# A helical minibinder against a bacterial cupin domain

The starting design is a 68-residue minibinder that lays helices 1 and 3 across strands and neighbouring loops of its target, a bacterial cupin type-2 domain-containing protein. All structures and outcomes here are computed predictions, and none has been tested at the bench.

Target sequence: MGRTGVAEDRHHSFAAASLEEVTAHGGARPILTRRVVGRTDSLNFIDLTVVPSGSDIGVHTHADDNEEIYVVVSGNATMRVDGRTIAVSPGDVVVNRPGGTHGLWNTGDEEVRLVVIEVPRGRAGRTVP

Starting binder: MKESPIAKALKKMAERHILAEADDEELKEAVEKFKKTKFKSDDEAFDAFMKVKKLYKKYLEELEKKLQ

Predicted structure:
Amino acid sequence: MGRTGVAEDRHHSFAAASLEEVTAHGGARPILTRRVVGRTDSLNFIDLTVVPSGSDIGVHTHADDNEEIYVVVSGNATMRVDGRTIAVSPGDVVVNRPGGTHGLWNTGDEEVRLVVIEVPRGRAGRTVP
Amino acid sequence: MKESPIAKALKKMAERHILAEADDEELKEAVEKFKKTKFKSDDEAFDAFMKVKKLYKKYLEELEKKLQ
């Protein structure tokens, strides 16, 4: 099926992505990721991310100038979010607040697929002189 | 009283992905202790797991230095 009428830089999929292996935030095992949308006026980025079984995104603290959203597309994982440990599954959305901490471990047998969206902190959440 | 799904998953992960690959007695002992511990909460289990992961990361870093 063709993608006529949509510029390739505006339509992205896990099936078409050329993922790169990286170690995320000091994780013990690498993940696979591709930044499919870079910085715009409204976004810092959107990444497509695959976390293989036994891999992780290490626990880290965000700067206070952004929020990061994980959308779990497939697979099951364990997350640490602001000191709390939760299980996540397909369809879950986790919002990582400015200055918050989070990490994600693929504690299941299937790969975990995430859409990771980072947005700059808006006026309601930032102090502006 | 049943062990939580998260604690079970963390122990399975440590066994499958850390213990099976480790050739370091301190790390092996840490994983075995973690697996035998009954945790009161998922937060406790995760905290203990993170300590084991820190040891594993150090082990991998030391191994990388030896292979260079």
């Amino acid at each position: 099926m063709g993608r006529t009428g949509v510029a390739e830089d505006r339509h992205h999929s896990f099936a078409a992505a050329s993922l790169e292996e990286v170690t995320a935030h000091g994780g013990a095992r690498p993940i696979l990721t591709r930044r499919v949308v870079g910085r715009t006026d409204s976004l810092n980025f959107i990444d497509l991310t695959v976390v293989p079984s036994g891999s992780d995104i290490g626990v880290h603290t965000h700067a206070d100038d952004n929020e990061e959203i994980y959308v779990v597309v497939s697979g099951n994982a364990t997350m640490r979010v602001d000191g709390r440990t939760i299980a996540v599954s397909p369809g879950d959305v986790v919002v990582n607040r400015p200055g918050g901490t989070h990490g994600l471990w693929n504690t299941g047998d299937e790969e975990v697929r995430l859409v990771v969206i980072e947005v700059p902190r808006g006026r309601a959440g930032r102090t502006v002189p | 009283m049943k062990e939580s799904p998260i604690a079970k998953a963390l122990k399975k992960m440590a066994e499958r992905h850390i213990l099976a690959e480790a050739d370091d007695e301190e790390l092996k002992e840490a994983v075995e202790k973690f697996k035998k511990t009954k945790f009161k909460s998922d937060d406790e289990a995760f905290d203990a797991f993170m300590k084991v992961k820190k040891l594993y990361k150090k082990y991998l870093e030391e191994l990388e230095k030896k292979l260079q």

On binder helix 1, Ile6 rests on target Thr85, Ile86 and Ala87, and Met13 lies against target Gly54, Trp105 and Thr107. Binder Lys12 and Arg16 pair with target Asp109, while binder His17 and Glu21 meet target Arg29. From helix 3, Phe46, Phe49, Met50 and Lys53 gather around target Trp105. Binder Asp43 and Asp47 form salt bridges with target Arg84 and Arg80 respectively, and binder Tyr56 and Lys57 reach the target loop running from Gly26 to Arg29.

Each round mutates the reference, meaning the best binder so far.

## The salt bridges and their neighbours

Round 1 mutates Asp47 to Gln, and predicted affinity decreases. The aspartate pairs with target Arg80, and a neutral amide cannot supply the same charge attraction. Losing that pair is a plausible cause, but the mutant cannot be placed reliably on the target, so its contacts are unknown.

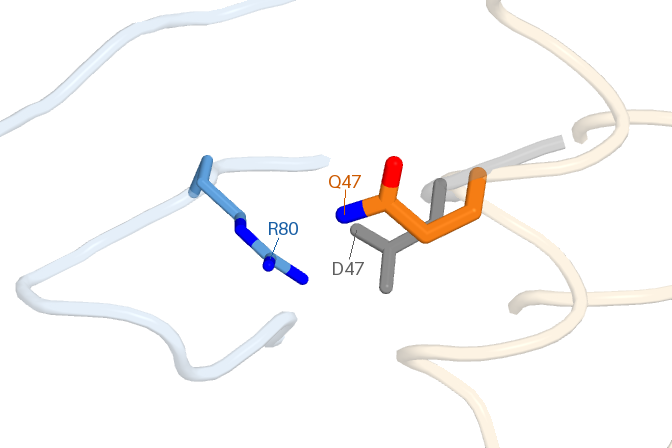
Binder Asp47 to Gln beside target Arg80, with the old side chain in gray, the new one in orange and the target in blue. These views use one predicted model apiece and draw its polar contacts as dashes; the text goes by what most predictions agree on, which may be fewer bonds.

Round 2 combines Ile6 to Leu with Arg16 to Glu, and the design is predicted to bind more weakly. In the reference, Ile6 covers the target strand from Thr85 to Ala87, and Arg16 pairs with target Asp109. Glutamate would put like charges together, and leucine branches differently from isoleucine. Either could hurt, and the modelled complex is too uncertain to tell.

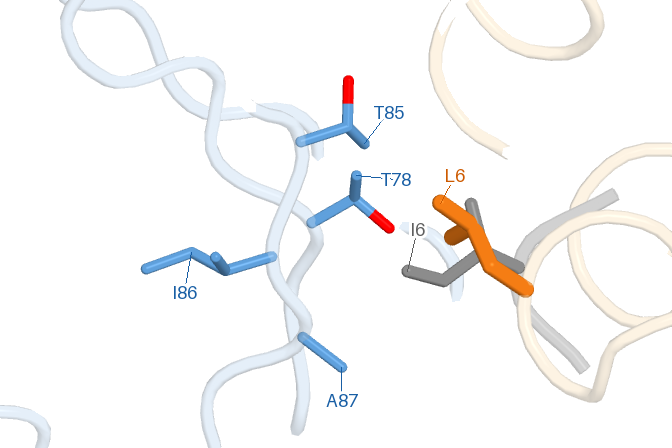
Binder Ile6 to Leu, with target Thr78, Thr85, Ile86 and Ala87.

Round 3, Arg16 to Leu with His17 to Ser, gives a predicted loss. Leucine cannot form the salt bridge to target Asp109, and serine is probably too small to replace the histidine ring against target Arg29 and Gly54. No dependable binding arrangement emerges, so this reasoning rests on the old contacts alone.

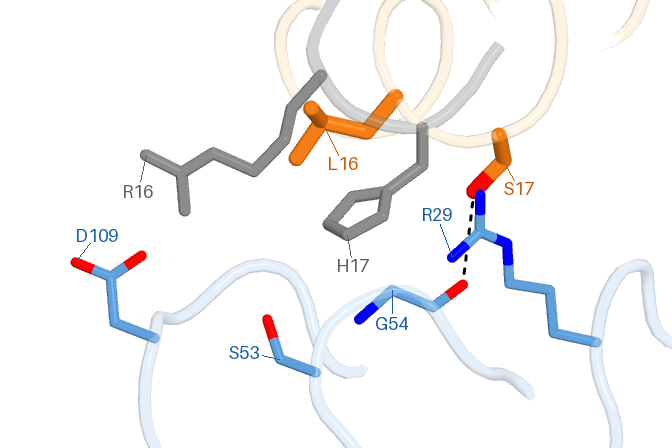
Binder Arg16 to Leu and His17 to Ser, with target Arg29, Ser53, Gly54 and Asp109.

Round 4 mutates Arg16 to Lys and Lys53 to Gln, and the design is predicted to bind far more tightly. Lys16 keeps the salt bridge to target Asp109. Gln53 gives up the lysine's bridge to target Asp56 and only grazes target Ala28, Asp56 and Trp105. Elsewhere, binder His17 gains a hydrogen bond and packing with target Ser53, binder Lys57 settles against target Ala28, and binder Phe46 leaves target Thr78.

The helices may seat better this way, although the contacts do not fully explain so large a gain, and neither mutation can be credited alone. Both are carried forward in the new reference.

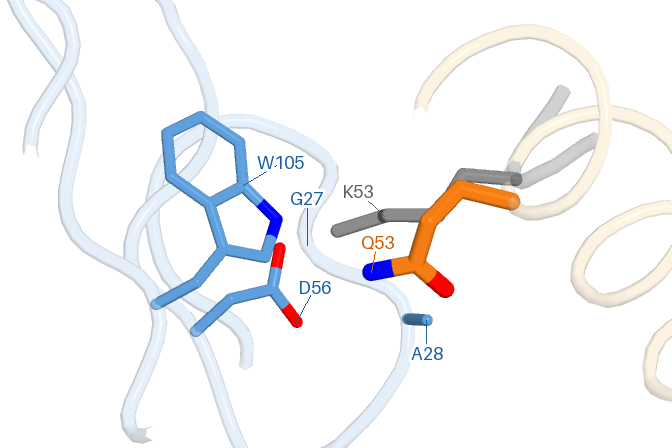
Binder Lys53 to Gln, with target Gly27, Ala28, Asp56 and Trp105.

## The strand face around target Thr85 and Trp105

In round 5, Ala9 to Ser and Asp42 to Glu together reduce predicted binding. Ala9 sits against target Thr107, which the serine hardly meets, while Glu42 keeps the aspartate's contact with target Thr85. A hydroxyl may suit this small packing site less well than a plain methyl group, though the longer acid could also contribute.

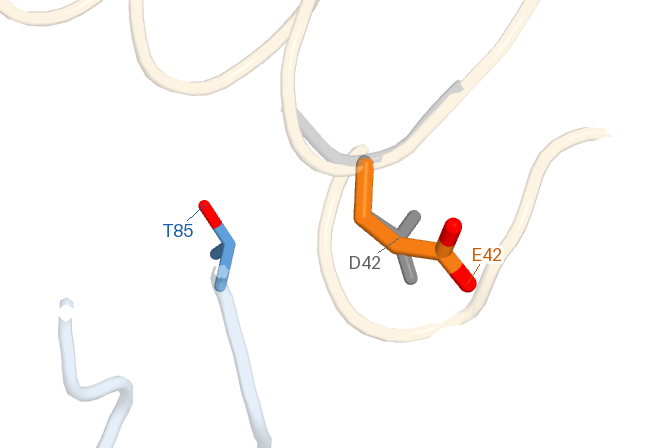
Binder Asp42 to Glu beside target Thr85.

Round 6 changes Phe46 to Trp, and the design is predicted to bind worse. The phenylalanine lies on target Arg80, Thr85 and Trp105. Tryptophan keeps these and adds target Val59, Thr78 and Met79, but binder His17 loses its packing on target Ser53, as does binder Lys57 on target Ala28. The larger ring may shift the whole binder, making local contacts at the expense of distant ones.

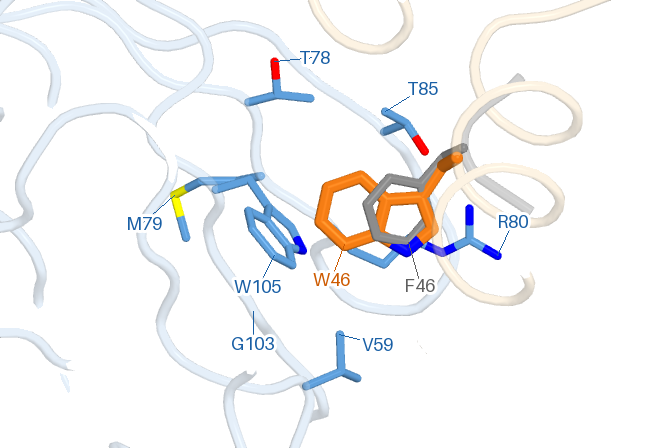
Binder Phe46 to Trp among target Val59, Thr78, Met79, Arg80, Thr85 and Trp105.

Round 7 pairs Phe46 to Tyr with Lys57 to Phe, and predicted affinity decreases sharply. Tyr46 retains the old ring's contacts and adds target Thr78. Phe57 finds no lasting partner, whereas the lysine hydrogen bonds to the backbone of target Gly26 and touches target Ala28. Binder Tyr56 also loses its hydrogen bond to target Arg29. A looser hold on this loop is one possible cause, and the new hydroxyl at position 46 is another.

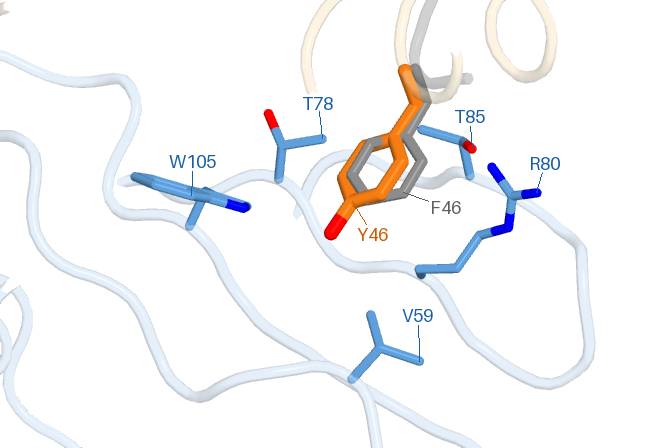
Binder Phe46 to Tyr, with target Val59, Thr78, Arg80, Thr85 and Trp105.

Round 8 combines His17 to Asp with Phe46 to Tyr, for a large predicted loss. Asp17 forms a salt bridge with target Arg29, but gives up the histidine's hydrogen bonds to target Arg29 and Ser53 and its packing on target Ser53 and Gly54. Binder Tyr56 and Lys57 lose loop contacts too, while Tyr46 again adds target Thr78. The tyrosine is common to both steep declines, which makes it suspect, but it is never tested alone.

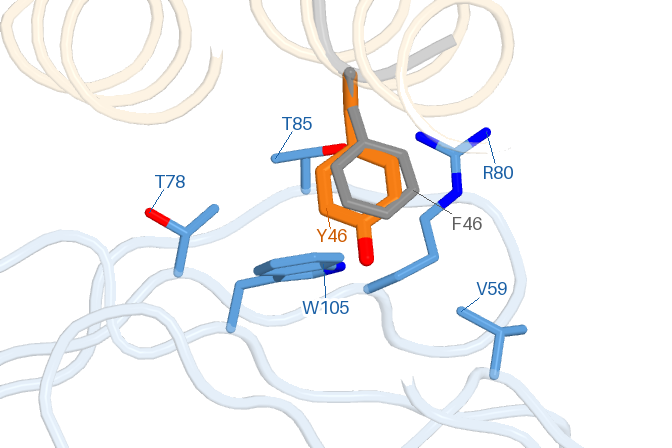
Target Val59, Thr78, Arg80, Thr85 and Trp105 around the binder mutation Phe46 to Tyr.

With Met13 to Trp and Phe46 to Leu, the round 9 design is predicted to bind more weakly. Leu46 reaches the same target residues as the phenylalanine. Trp13 keeps target Gly54 and Thr107 but loses target Trp105. Nearby, binder Ala9 leaves target Thr107 and binder His17 loses its hydrogen bonds, although new ones form from helix 3. The pattern suggests that the bulky indole displaces helix 1.

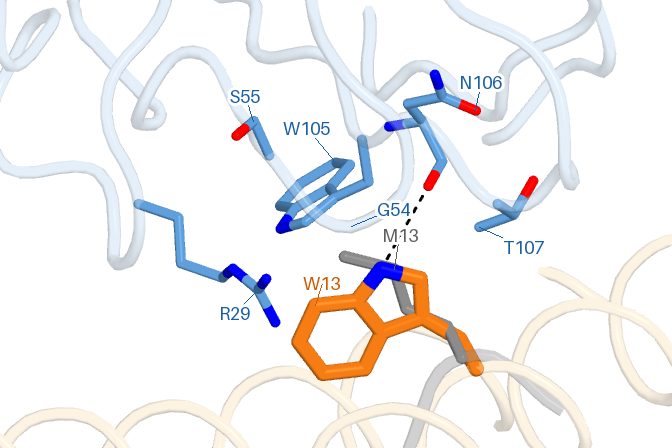
Binder Met13 to Trp, with target Arg29, Gly54, Ser55, Trp105, Asn106 and Thr107.

Round 10 mutates Met50 to Glu and Leu67 to Lys, and predicted binding is reduced. Met50 lies against target Trp105, whereas the glutamate only brushes target Val59. Position 67 has no stable contact with the target in either form. The likelier cause is therefore the exchange of a flexible, nonpolar side chain for a charge beside an aromatic surface.

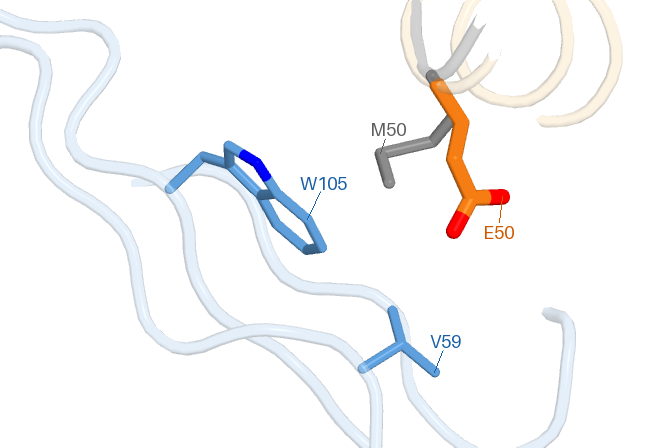
Binder Met50 to Glu, with target Val59 and Trp105.

Round 11 makes Met13 to Ala and Lys57 to Ile, and predicted affinity decreases. Alanine still reaches target Thr107 but falls short of target Gly54 and Trp105. Isoleucine keeps the contact with target Ala28, yet its side chain cannot hydrogen bond to target Gly26. Binder Asp43 also loses a salt bridge to target Arg80. Both mutations remove interactions, so the cost may be shared.

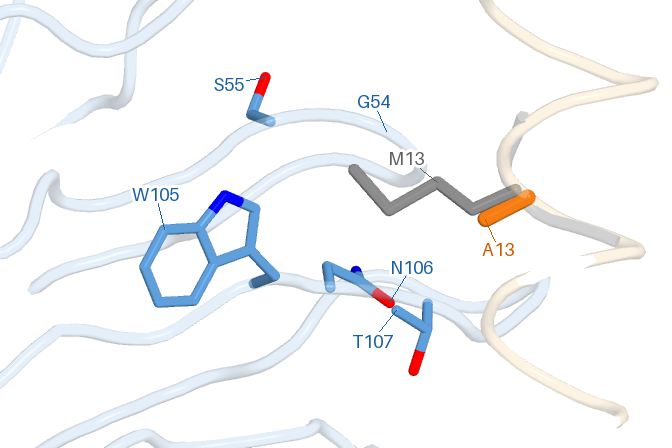
Binder Met13 to Ala, with target Gly54, Ser55, Trp105, Asn106 and Thr107.

Ala9 to Asn and Asp42 to His, in round 12, bring a predicted loss. His42 stays against target Thr85, while Asn9 makes only marginal contact with target Thr107. As in round 5, a larger polar residue seems to fit position 9 poorly, but both rounds also replace binder Asp42, so the effects cannot be separated.

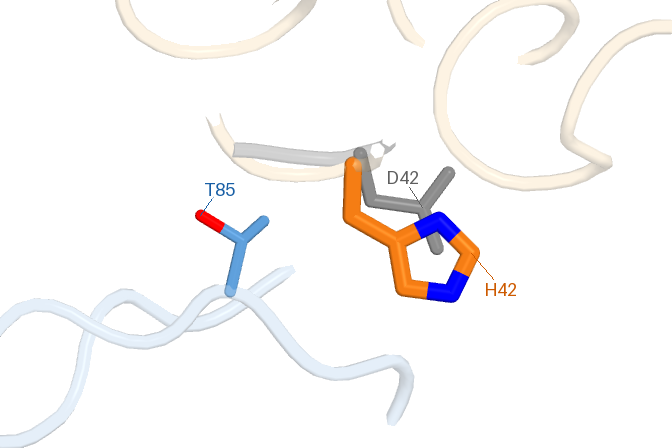
Binder Asp42 to His beside target Thr85.

Round 13 mutates Met13 to Phe, and predicted affinity increases. The phenyl ring keeps the methionine's contacts with target Gly54, Trp105 and Thr107 and adds target Asn106. Alanine and tryptophan both lose target Trp105 from this position, so phenylalanine appears to have the size and flat shape to fill the site without crowding it. This design becomes the reference.

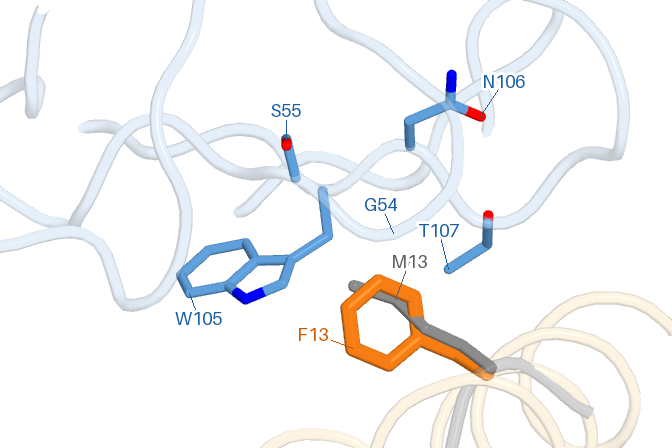
Binder Met13 to Phe, with target Gly54, Ser55, Trp105, Asn106 and Thr107.

## The surroundings of target Trp105 and the interface edges

Round 14 combines Gln53 to Asn with Glu61 to Lys, and the design is predicted to bind better. The shorter amide rests on target Trp105, which the glutamine only skims. Position 61 makes no persistent target contact before or after, though reversing its charge could affect the helix or longer-range electrostatics. The gain belongs to the pair, and both mutations enter the reference.

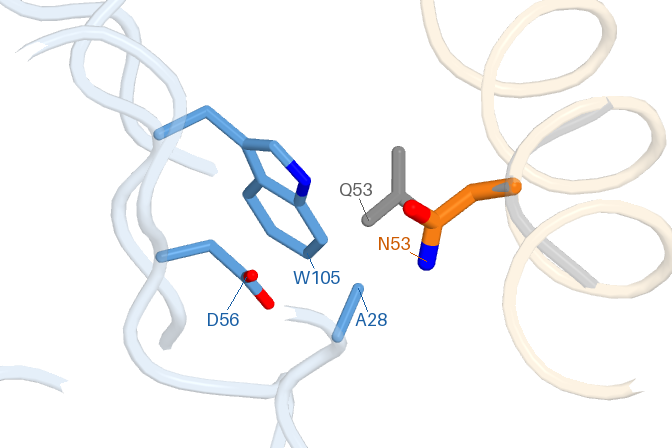
Binder Gln53 to Asn, with target Ala28, Asp56 and Trp105.

In round 15, Met50 to Tyr leaves predicted binding essentially unchanged. Tyrosine keeps the contact with target Trp105 and adds target Val59, and binder Asn53 gains a hydrogen bond to that tryptophan. The site seems to accept either side chain as cover for the indole, with no clear benefit from the extra contacts. The reference keeps Met50.

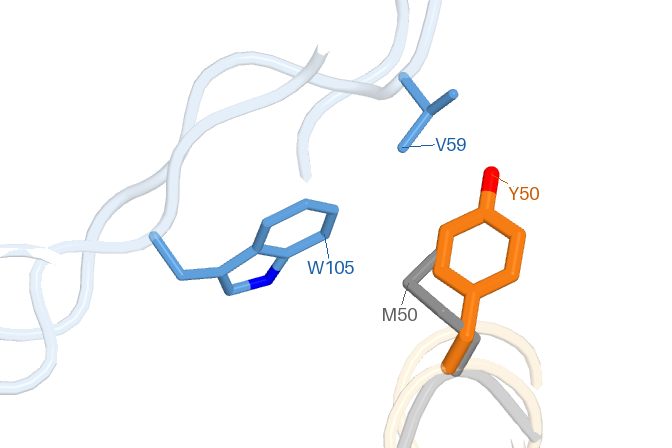
Binder Met50 to Tyr, with target Val59 and Trp105.

Round 16 mutates Leu10 to Ala and Glu21 to Tyr, and the design is predicted to bind worse. In the reference, Leu10 leans on target Thr78, a contact that alanine loses. Position 21 only grazes target Arg29 with either side chain. Binder Ala9, Asp42 and Asp43 also lose interactions with target Thr107, Thr85 and Arg80 respectively, suggesting that the leucine helps seat both helices.

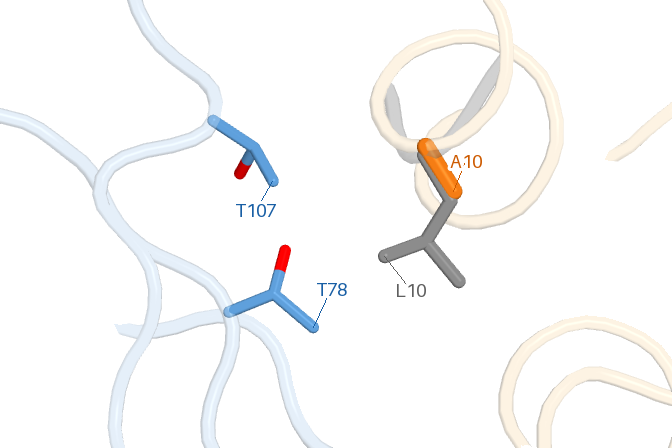
Binder Leu10 to Ala, with target Thr78 and Thr107.

Round 17 pairs Phe46 to Leu with Tyr56 to Leu, and predicted affinity stays about level. Leu46 still meets target Arg80, Thr85 and Trp105, and Leu56 still meets target Ala28. Binder Asp43 trades its salt bridge with target Arg80 for a backbone hydrogen bond, and helix 1 loses some packing. Neither position appears to need an aromatic ring, which points to Trp13 as the likelier problem in round 9. Neither leucine is carried forward.

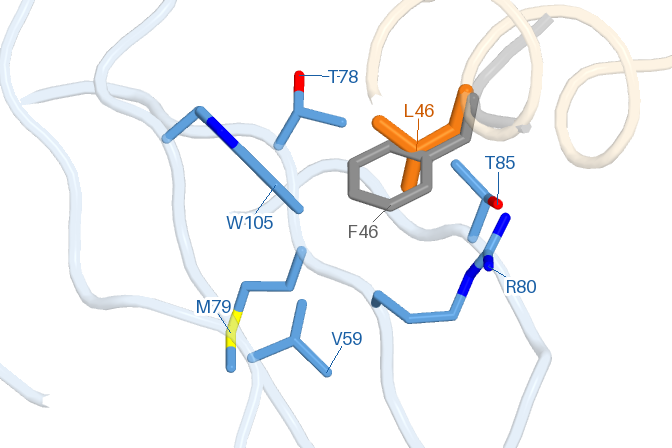
Binder Phe46 to Leu among target Val59, Thr78, Met79, Arg80, Thr85 and Trp105.

## The whole interface

The best design overall is the reference from round 14, which is predicted to bind far more tightly than the starting design and has a confidently modelled interface. Its net mutations are Met13 to Phe, Arg16 to Lys, Lys53 to Asn and Glu61 to Lys.

Final binder: MKESPIAKALKKFAEKHILAEADDEELKEAVEKFKKTKFKSDDEAFDAFMKVNKLYKKYLKELEKKLQ

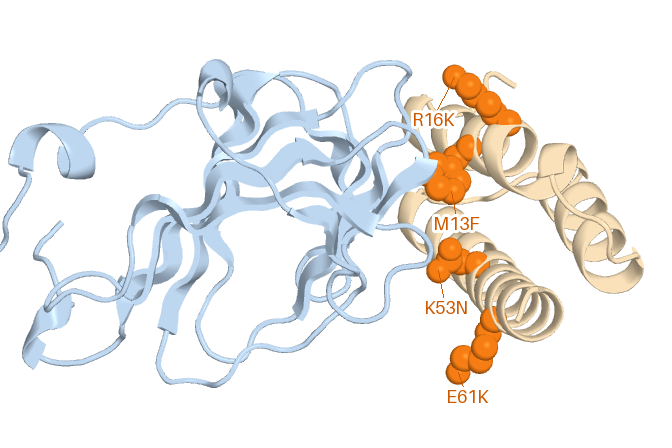
The final complex, with the target in pale blue, the binder in pale orange and the side chains that differ from the start as orange spheres.

The predictions favor a binder that surrounds target Trp105 with well-fitted nonpolar side chains. That means phenylalanine at binder position 13, phenylalanine or leucine at 46, and methionine or tyrosine at 50, alongside the unvaried Phe49. A neutral amide at 53 accompanies gains, though always with a second mutation. Binder Ile6, Ala9 and Leu10 extend the packing toward target Thr85, Thr107 and Thr78.

Around this centre, the predictions favor complementary polar groups: lysines at binder positions 12 and 16 facing target Asp109, aspartates at 43 and 47 facing target Arg80 and Arg84, and hydrogen bonds from binder His17 and Lys57 to target Ser53 and Gly26.

They disfavor removing the charge at binder position 47 and placing tryptophan at 46. On the less certain evidence of paired mutations, they also disfavor losing the positive charge at 16, replacing His17 or Lys57, tyrosine at 46, tryptophan at 13, alanine at 10 or 13, polar residues at 9 and an acid at 50. Added contacts at one position are no assurance of tighter predicted binding, especially when contacts elsewhere give way.